# Side chain by side chain: a minibinder against an Actinoplanes BLUF domain protein

The target was a BLUF domain-containing protein from Actinoplanes, possibly just one domain of it: MTLSRLIYISAKPPLPSGEIFEIQQQAMRNNARDELTGVLLFNRTCFLQCLEGERVTVTRTFTVIAADDRHHRVELLSMADTDRRAYPDWSMGLLDVDSPAIRVVLDEVVPGGLLPANLSGENSRLLLDRLRGVHLTRRTAVLPSLRPAAMPDLTAPNA

The starting design was an 82-residue helical minibinder: EEFDEEDRELFDRAADYLIDLQNESSLPDEVARLGARLIRLLKKIAREGGKEEAEEVFERFIEAADEGIEAAEEFIDAAEAQ

Predicted starting complex, target first:
């Protein structure tokens, strides 16, 4: 089918500590069911989210997201077909754009910070690509297990 | 309204740690699920046993996660079964 990628920005109130993980988990469950992948960027006042999947599914999911009361002034920045997922391993990745490492990339790509007035379709795509290359696909030092576990627990829960 | 800086400090530290952990992982969804479970556990412990106990559990989780995702999962499994 047609694989598509959508990016939007929205405004939100500050969240209670840890609430972002409940939002992430709900998105992960919904995305796993619907074969969507993506990433959610946030600071105190904004969400910026990327969703990938079948075009009709991405479109339908966005209409549900836009109606969600946990944010407002939802603005679609980009919707485009693509030939591969940028975030195939993330049902919904999470990035705090106020963290020092992310802020370095943000300052380079979006002068003025993560605000609706500072974002376009083009620079939102660039921001997400830069963050993916540094923060979402960064490999940890790979030290594979020299004694991989037998596979009884990989296929069935322990009793 | 009055800020509770002590409660916010623990959960802000945990959130920062967990976001970094999942972003550095080759299994980000699995780490994200563990992270959400940790946050729920810490909230429960802080409510029922107090902030100091919740901080101790968070520090023990960090030690388990330094050993690997399987150790972190075993820690959370054991803590939730309590």
């Amino acid at each position: 089918m047609t694989l598509s990628r959508l990016i939007y920005i929205s405004a939100k109130p500050p969240l209670p500590s840890g609430e972002i993980f409940e939002i992430q988990q709900q998105a992960m469950r919904n995305n796993a069911r619907d074969e969507l992948t993506g990433v959610l960027l946030f600071n105190r006042t904004c969400f910026l989210q990327c969703l990938e999947g079948e075009r009709v599914t991405v479109t339908r999911t966005f209409t549900v997201i836009a109606a969600d009361d946990r944010h407002h002034r939802v603005e679609l920045l980009s919707m485009a077909d693509t030939d591969r997922r940028a975030y195939p391993d993330w049902s919904m990745g999470l990035l705090d754009v106020d963290s020092p490492a992310i802020r370095v990339v943000l300052d380079e790509v979006v002068p003025g910070g993560l605000l609706p007035a500072n974002l376009s379709g083009e620079n939102s795509r660039l921001l997400l690509d830069r963050l993916r290359g540094v923060h979402l696909t960064r490999r940890t030092a790979v030290l594979p297990s020299l004694r991989p576990a037998a596979m009884p627990d990989l296929t069935a829960p322990n009793a | 309204e009055e800020f509770d800086e002590e409660d916010r400090e623990l959960f802000d530290r945990a959130a920062d740690y967990l976001i970094d952990l999942q972003n550095e992982s080759s299994l980000p969804d699995e780490v994200a699920r563990l992270g959400a479970r940790l946050i729920r556990l810490l909230k429960k412990i802080a409510r029922e046993g107090g902030k100091e106990e919740a901080e101790e559990v968070f520090e023990r989780f960090i030690e388990a996660a330094d050993e690997g995702i399987e150790a972190a999962e075993e820690f959370i499994d054991a803590a939730e079964a309590q």

The site spanned the target helix bearing F21, E22, Q24, Q25 and M28, the strand residues F42 and L94, the loop around W90 and S91, and a later helical stretch around R139 and V142. The binder faced it mainly with helices 1 and 2. Every structure and binding effect here was computed, and however plausible, none was measured.

Each variant was built on the best design so far, the incumbent, and compared with it. Mutations always refer to the binder.

## 1. K43S

K43S ranked far worse. The binder's K43, on helix 2, had only grazed target S17 and G18, yet with serine there the model could not place the binder reliably. Such light contact hardly explains the loss, though lysine's reach or positive charge may have mattered.

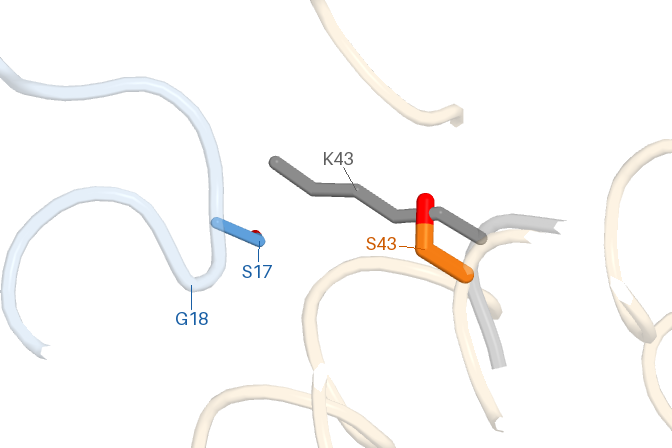
K43S beside target S17 and G18, with the old side chain in gray, the new one in orange and target residues in blue. Throughout, dashed lines are the polar contacts of just the one model drawn; the discussion ignores those that don't recur across predictions.

## 2. I69L

I69L left predicted binding about the same. On binder helix 4, isoleucine had made no lasting contact, whereas leucine met target L146 as the binder repositioned. That added hydrophobic contact brought no evident benefit, and the starting design stayed.

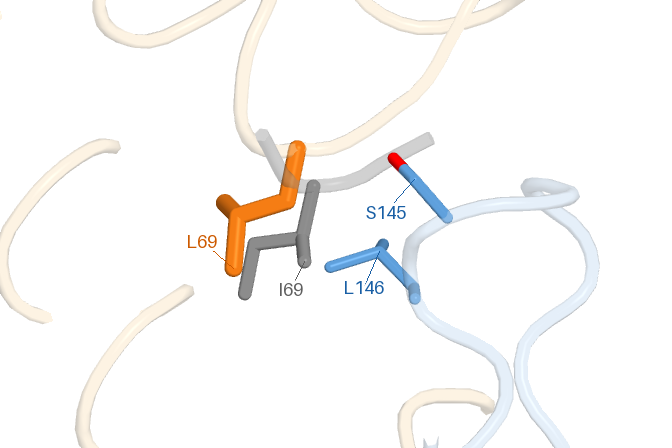
I69L with target S145 and L146.

## 3. I19A

I19A produced a large predicted loss. From binder helix 1, I19 had nestled against target F21, F42 and L94, and the alanine variant had no dependable binding mode. A methyl group cannot fill the same space, so the mutation probably hollowed out a central hydrophobic contact.

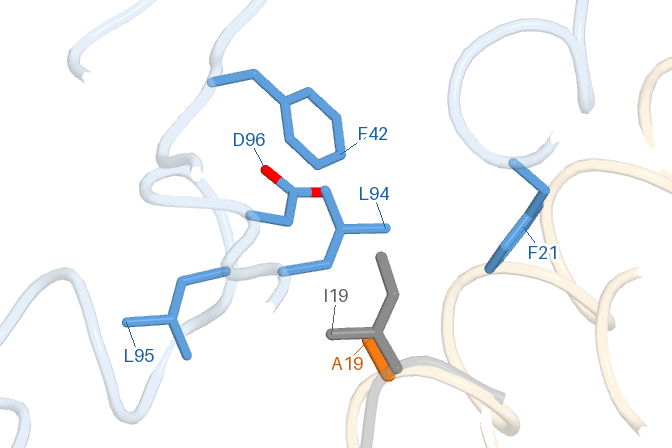
I19A laid onto the earlier design's pose, with target F21, F42 and L94 to D96.

## 4. R33I/R40L

R33I/R40L was predicted to impair binding severely. On binder helix 2, R33 had brushed target Q25 and M28, while R40 formed a salt bridge with target E22. With both made hydrophobic, no convincing complex emerged. The lost salt bridge is the natural suspect, but neither mutation was tested alone.

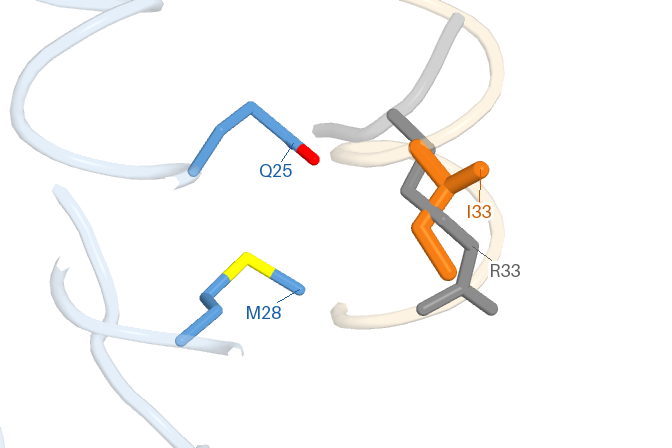
R33I with target Q25 and M28.

## 5. D16S

D16S ranked better and became the incumbent. The aspartate on binder helix 1 had sat close to target D96, putting two negative charges together. Serine made no persistent contact, and the binder settled somewhat differently. The gain likely came from relieving repulsion, which can help without any new bond forming.

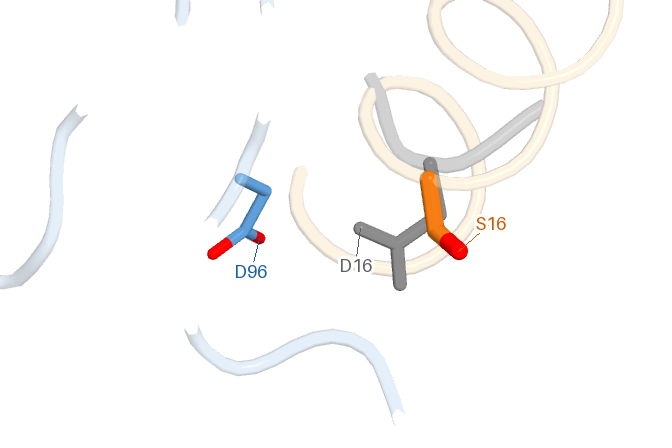
D16S with target D96.

## 6. R13E/I39M

R13E/I39M was predicted to strengthen binding, and both mutations joined D16S in the incumbent. Binder position 13, on helix 1, stayed off the target with either charge. On helix 2, I39 had rested against target F21; methionine kept that contact and also reached target G18, with some movement of the binder. Its longer, flexible chain may fit this surface better, but the credit could not be divided between the mutations.

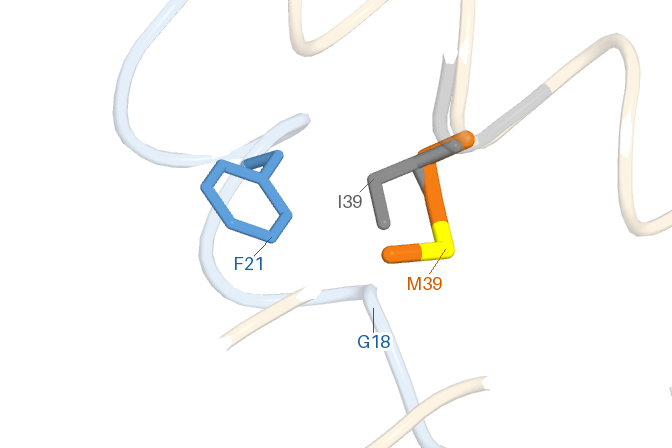
I39M with target G18 and F21.

## 7. S26W

S26W made no appreciable difference to the ranking. In the loop between binder helices 1 and 2, serine had skimmed target R139 and L146 to P148. Tryptophan lay against R139 and hydrogen-bonded to its backbone, while binder E24 picked up target R138. The site evidently had room for a large ring, but the extra contacts earned nothing, and the mutation was dropped.

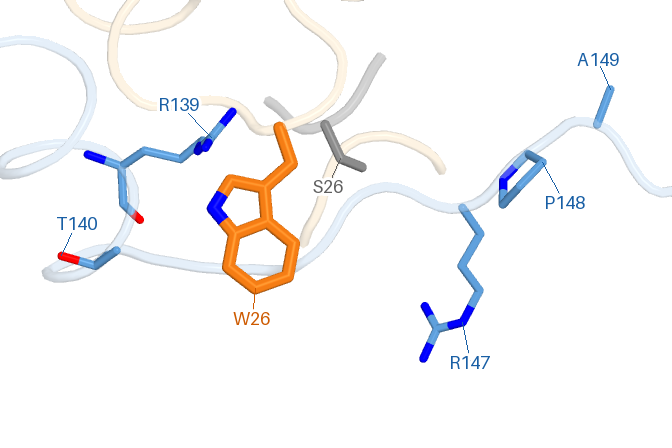
S26W with target R139, T140 and R147 to A149.

## 8. P28A/E67W

Predicted binding was weaker with P28A/E67W. Binder P28, early in helix 2, had touched target D89 and W90; alanine retained only W90. On helix 3, E67 had no regular partner, whereas tryptophan met target P148, A150 and P152, and the binder moved. Those new contacts did not yield a net gain. Losing proline's fit, adding the bulky ring, or both could have been responsible.

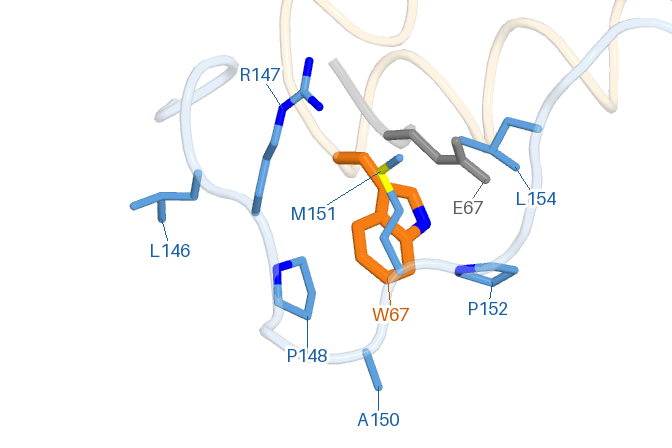
E67W with target residues including P148, A150 and P152.

## 9. R8D

R8D ranked level with the incumbent and was not kept. Both arginine and aspartate, on binder helix 1, made only glancing contact with target S17. A charge reversal with so little effect suggests that this position was peripheral.

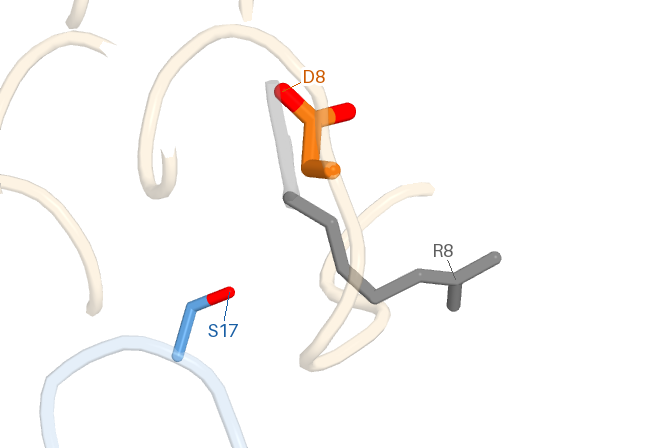
R8D with target S17.

## 10. E67D

With E67D, predicted binding was essentially unchanged. Neither acid engaged the target consistently from binder helix 3, although the docking arrangement altered. Shortening a side chain that had no partner, while preserving its charge, apparently mattered little. The incumbent stood.

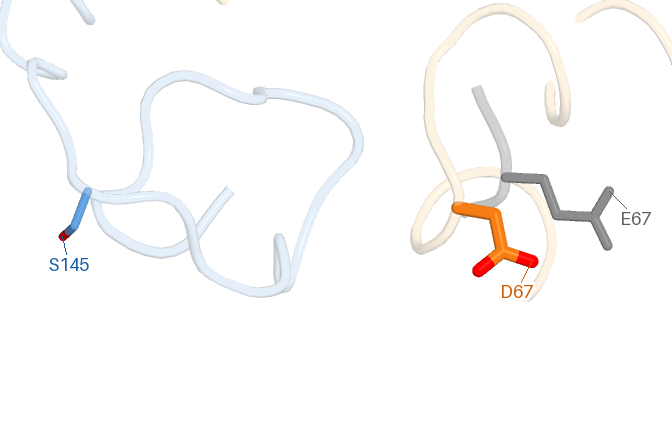
E67D with target S145.

## 11. P28F

P28F ranked much worse. Where the binder's proline had met target D89 and W90, phenylalanine contacted W90, M92 and G93. The binder moved, its V31 gaining target L146 and its D29 losing its packing against target S91. The larger ring may have displaced the start of helix 2. Both variants that replaced P28 fared worse, consistent with a preference for proline's compact, rigid shape, though only this one isolated the position.

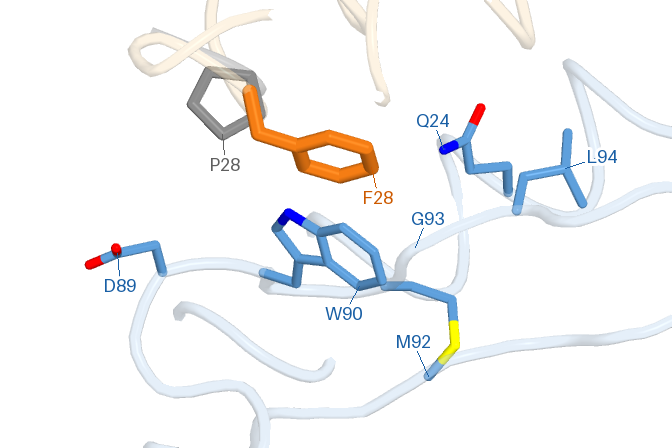
P28F with target Q24, D89, W90 and M92 to L94.

## 12. L18F

L18F was predicted to weaken binding sharply. Leucine and phenylalanine on binder helix 1 both lay against target F21, and binder S26 even gained a contact with target R139. The contacts therefore do not explain the drop. Perhaps the broad, stiff ring fitted poorly between F21 and the binder's own helices.

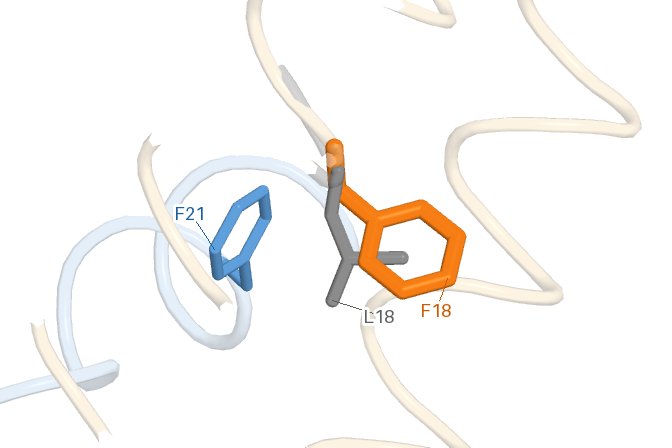
L18F with target F21.

## 13. S25I

A large predicted loss followed S25I. Binder S25, in the loop after helix 1, had hydrogen-bonded through its backbone to target R139, and the isoleucine variant could not be docked with confidence. Isoleucine has the same backbone atoms, so the trouble may have been its bulky, beta-branched side chain disturbing the loop's shape.

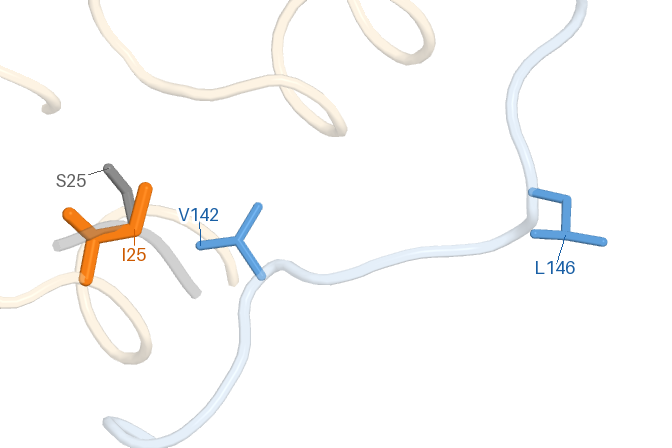
S25I with target V142 and L146.

## 14. G35S

G35S was predicted to improve binding and was added to the incumbent. Glycine on binder helix 2 had made no sustained contact, whereas serine reached target F21. A small side chain plausibly filled a gap beside the ring. Replacing flexible glycine may also have steadied the helix.

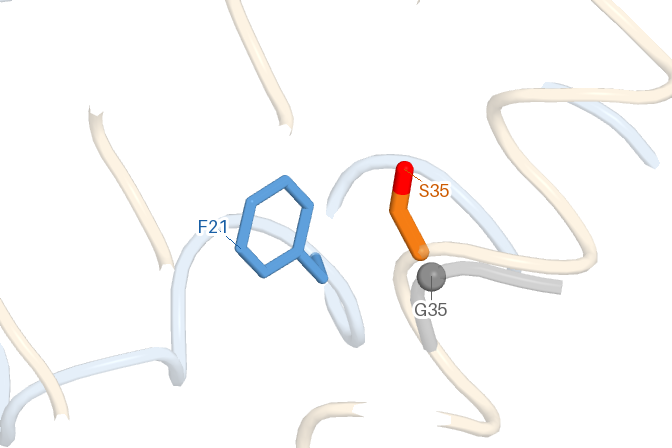
G35S with target F21.

## 15. E9A/D29N

E9A/D29N ranked about equal to the incumbent and was set aside. Binder position 9, on helix 1, had no stable partner before or after. On helix 2, asparagine preserved D29's contact with target M28 and its hydrogen bonds to the side chain and backbone of target S91, though it packed less against S91. Binder E24 also gained a salt bridge with target R138. Hydrogen bonding thus seemed more important than charge at position 29.

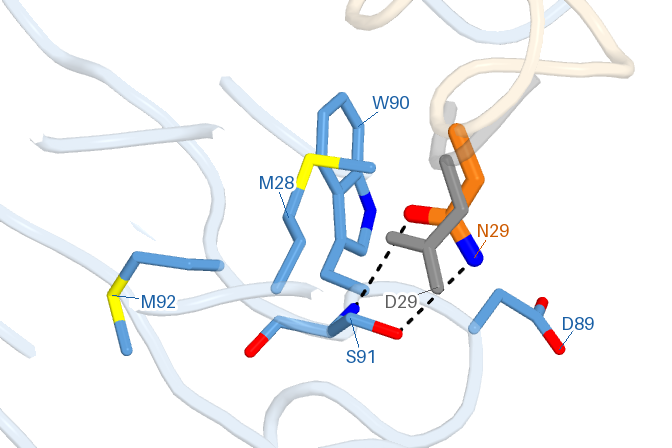
D29N with target M28 and D89 to M92.

## 16. E24T

E24T ranked worse. At the end of binder helix 1, glutamate had leaned against target V142, while threonine lost that contact and merely grazed target R139. The shorter side chain probably lacked the reach, and it also removed a negative charge near target R138 and R139.

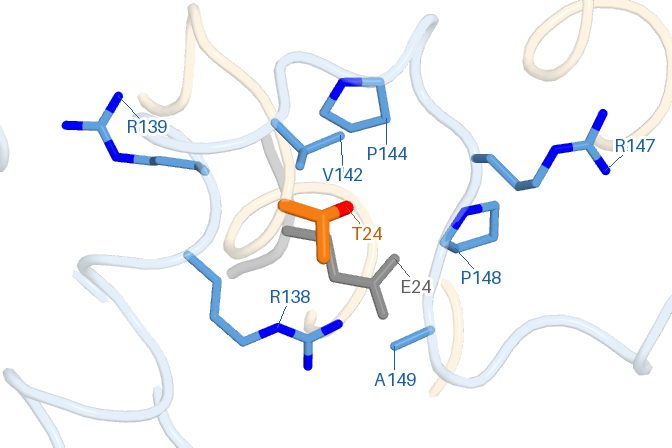
E24T with target residues including R138, R139 and V142.

## 17. E9A

E9A alone gave neither a predicted gain nor a loss, so it was not kept. The binder sat a little differently, but neither side chain on helix 1 held on to the target. This also suggests that variant 15 was not hiding two opposing effects, and that D29N itself was tolerated.

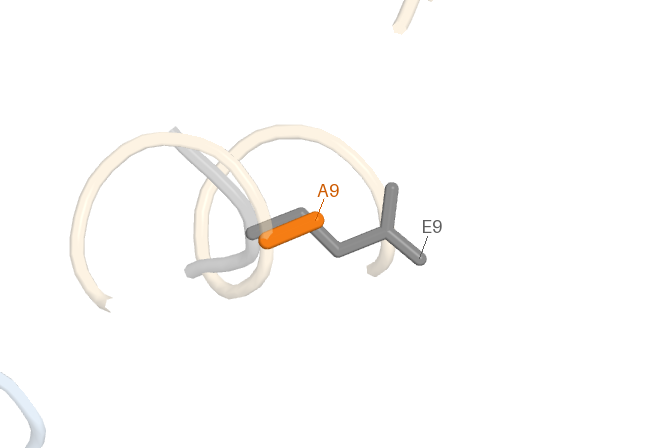
E9A, with no target residue near enough to be drawn.

## The best design and what the target wants

The overall best was variant 14, carrying R13E/D16S/G35S/I39M. It ranked far better than the start, with a confidently predicted interface: EEFDEEDRELFDEAASYLIDLQNESSLPDEVARLSARLMRLLKKIAREGGKEEAEEVFERFIEAADEGIEAAEEFIDAAEAQ

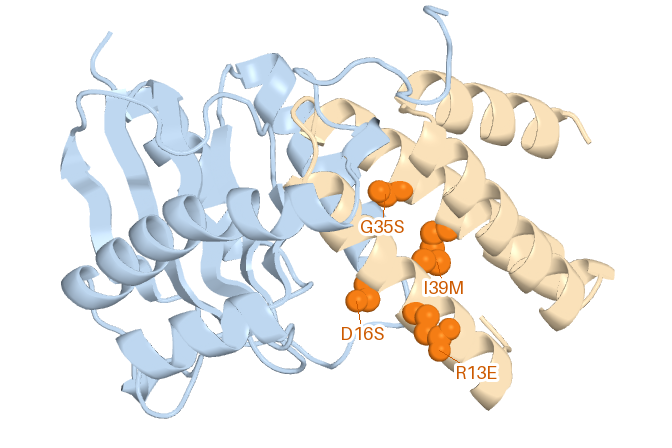
The final complex, with the target in pale blue, the binder in pale orange and side chains that differ from the start as orange spheres.

The predictions favor a closely fitted surface around target F21, supplied by binder A15, L18, I19, S35 and M39. Position 19 needs hydrophobic bulk that also reaches target F42 and L94. Leucine is preferred over phenylalanine at 18, and serine over glycine at 35. Methionine suits 39, although it was only tested alongside R13E.

Around that center, the predictions favor keeping binder P28 against target W90, a hydrogen-bonding aspartate or asparagine at 29 for target S91, serine in the loop at 25, and a long glutamate at 24 near target V142. Binder K43, which hydrogen-bonded to the backbone of target S17 in the final model, is worth retaining, as is the R33 and R40 pair, with R40 bridging to target E22. Binder Q22 and N23 hydrogen-bonded to target Q24 and the L94 backbone, but were never varied.

The predictions argue against an acid at binder position 16 facing target D96, against shrinking I19, and against phenylalanine at 18 or 28 or isoleucine at 25. Extra contacts toward the target's C-terminal region, from binder positions 26, 67 or 69, brought no predicted benefit in the variants tried.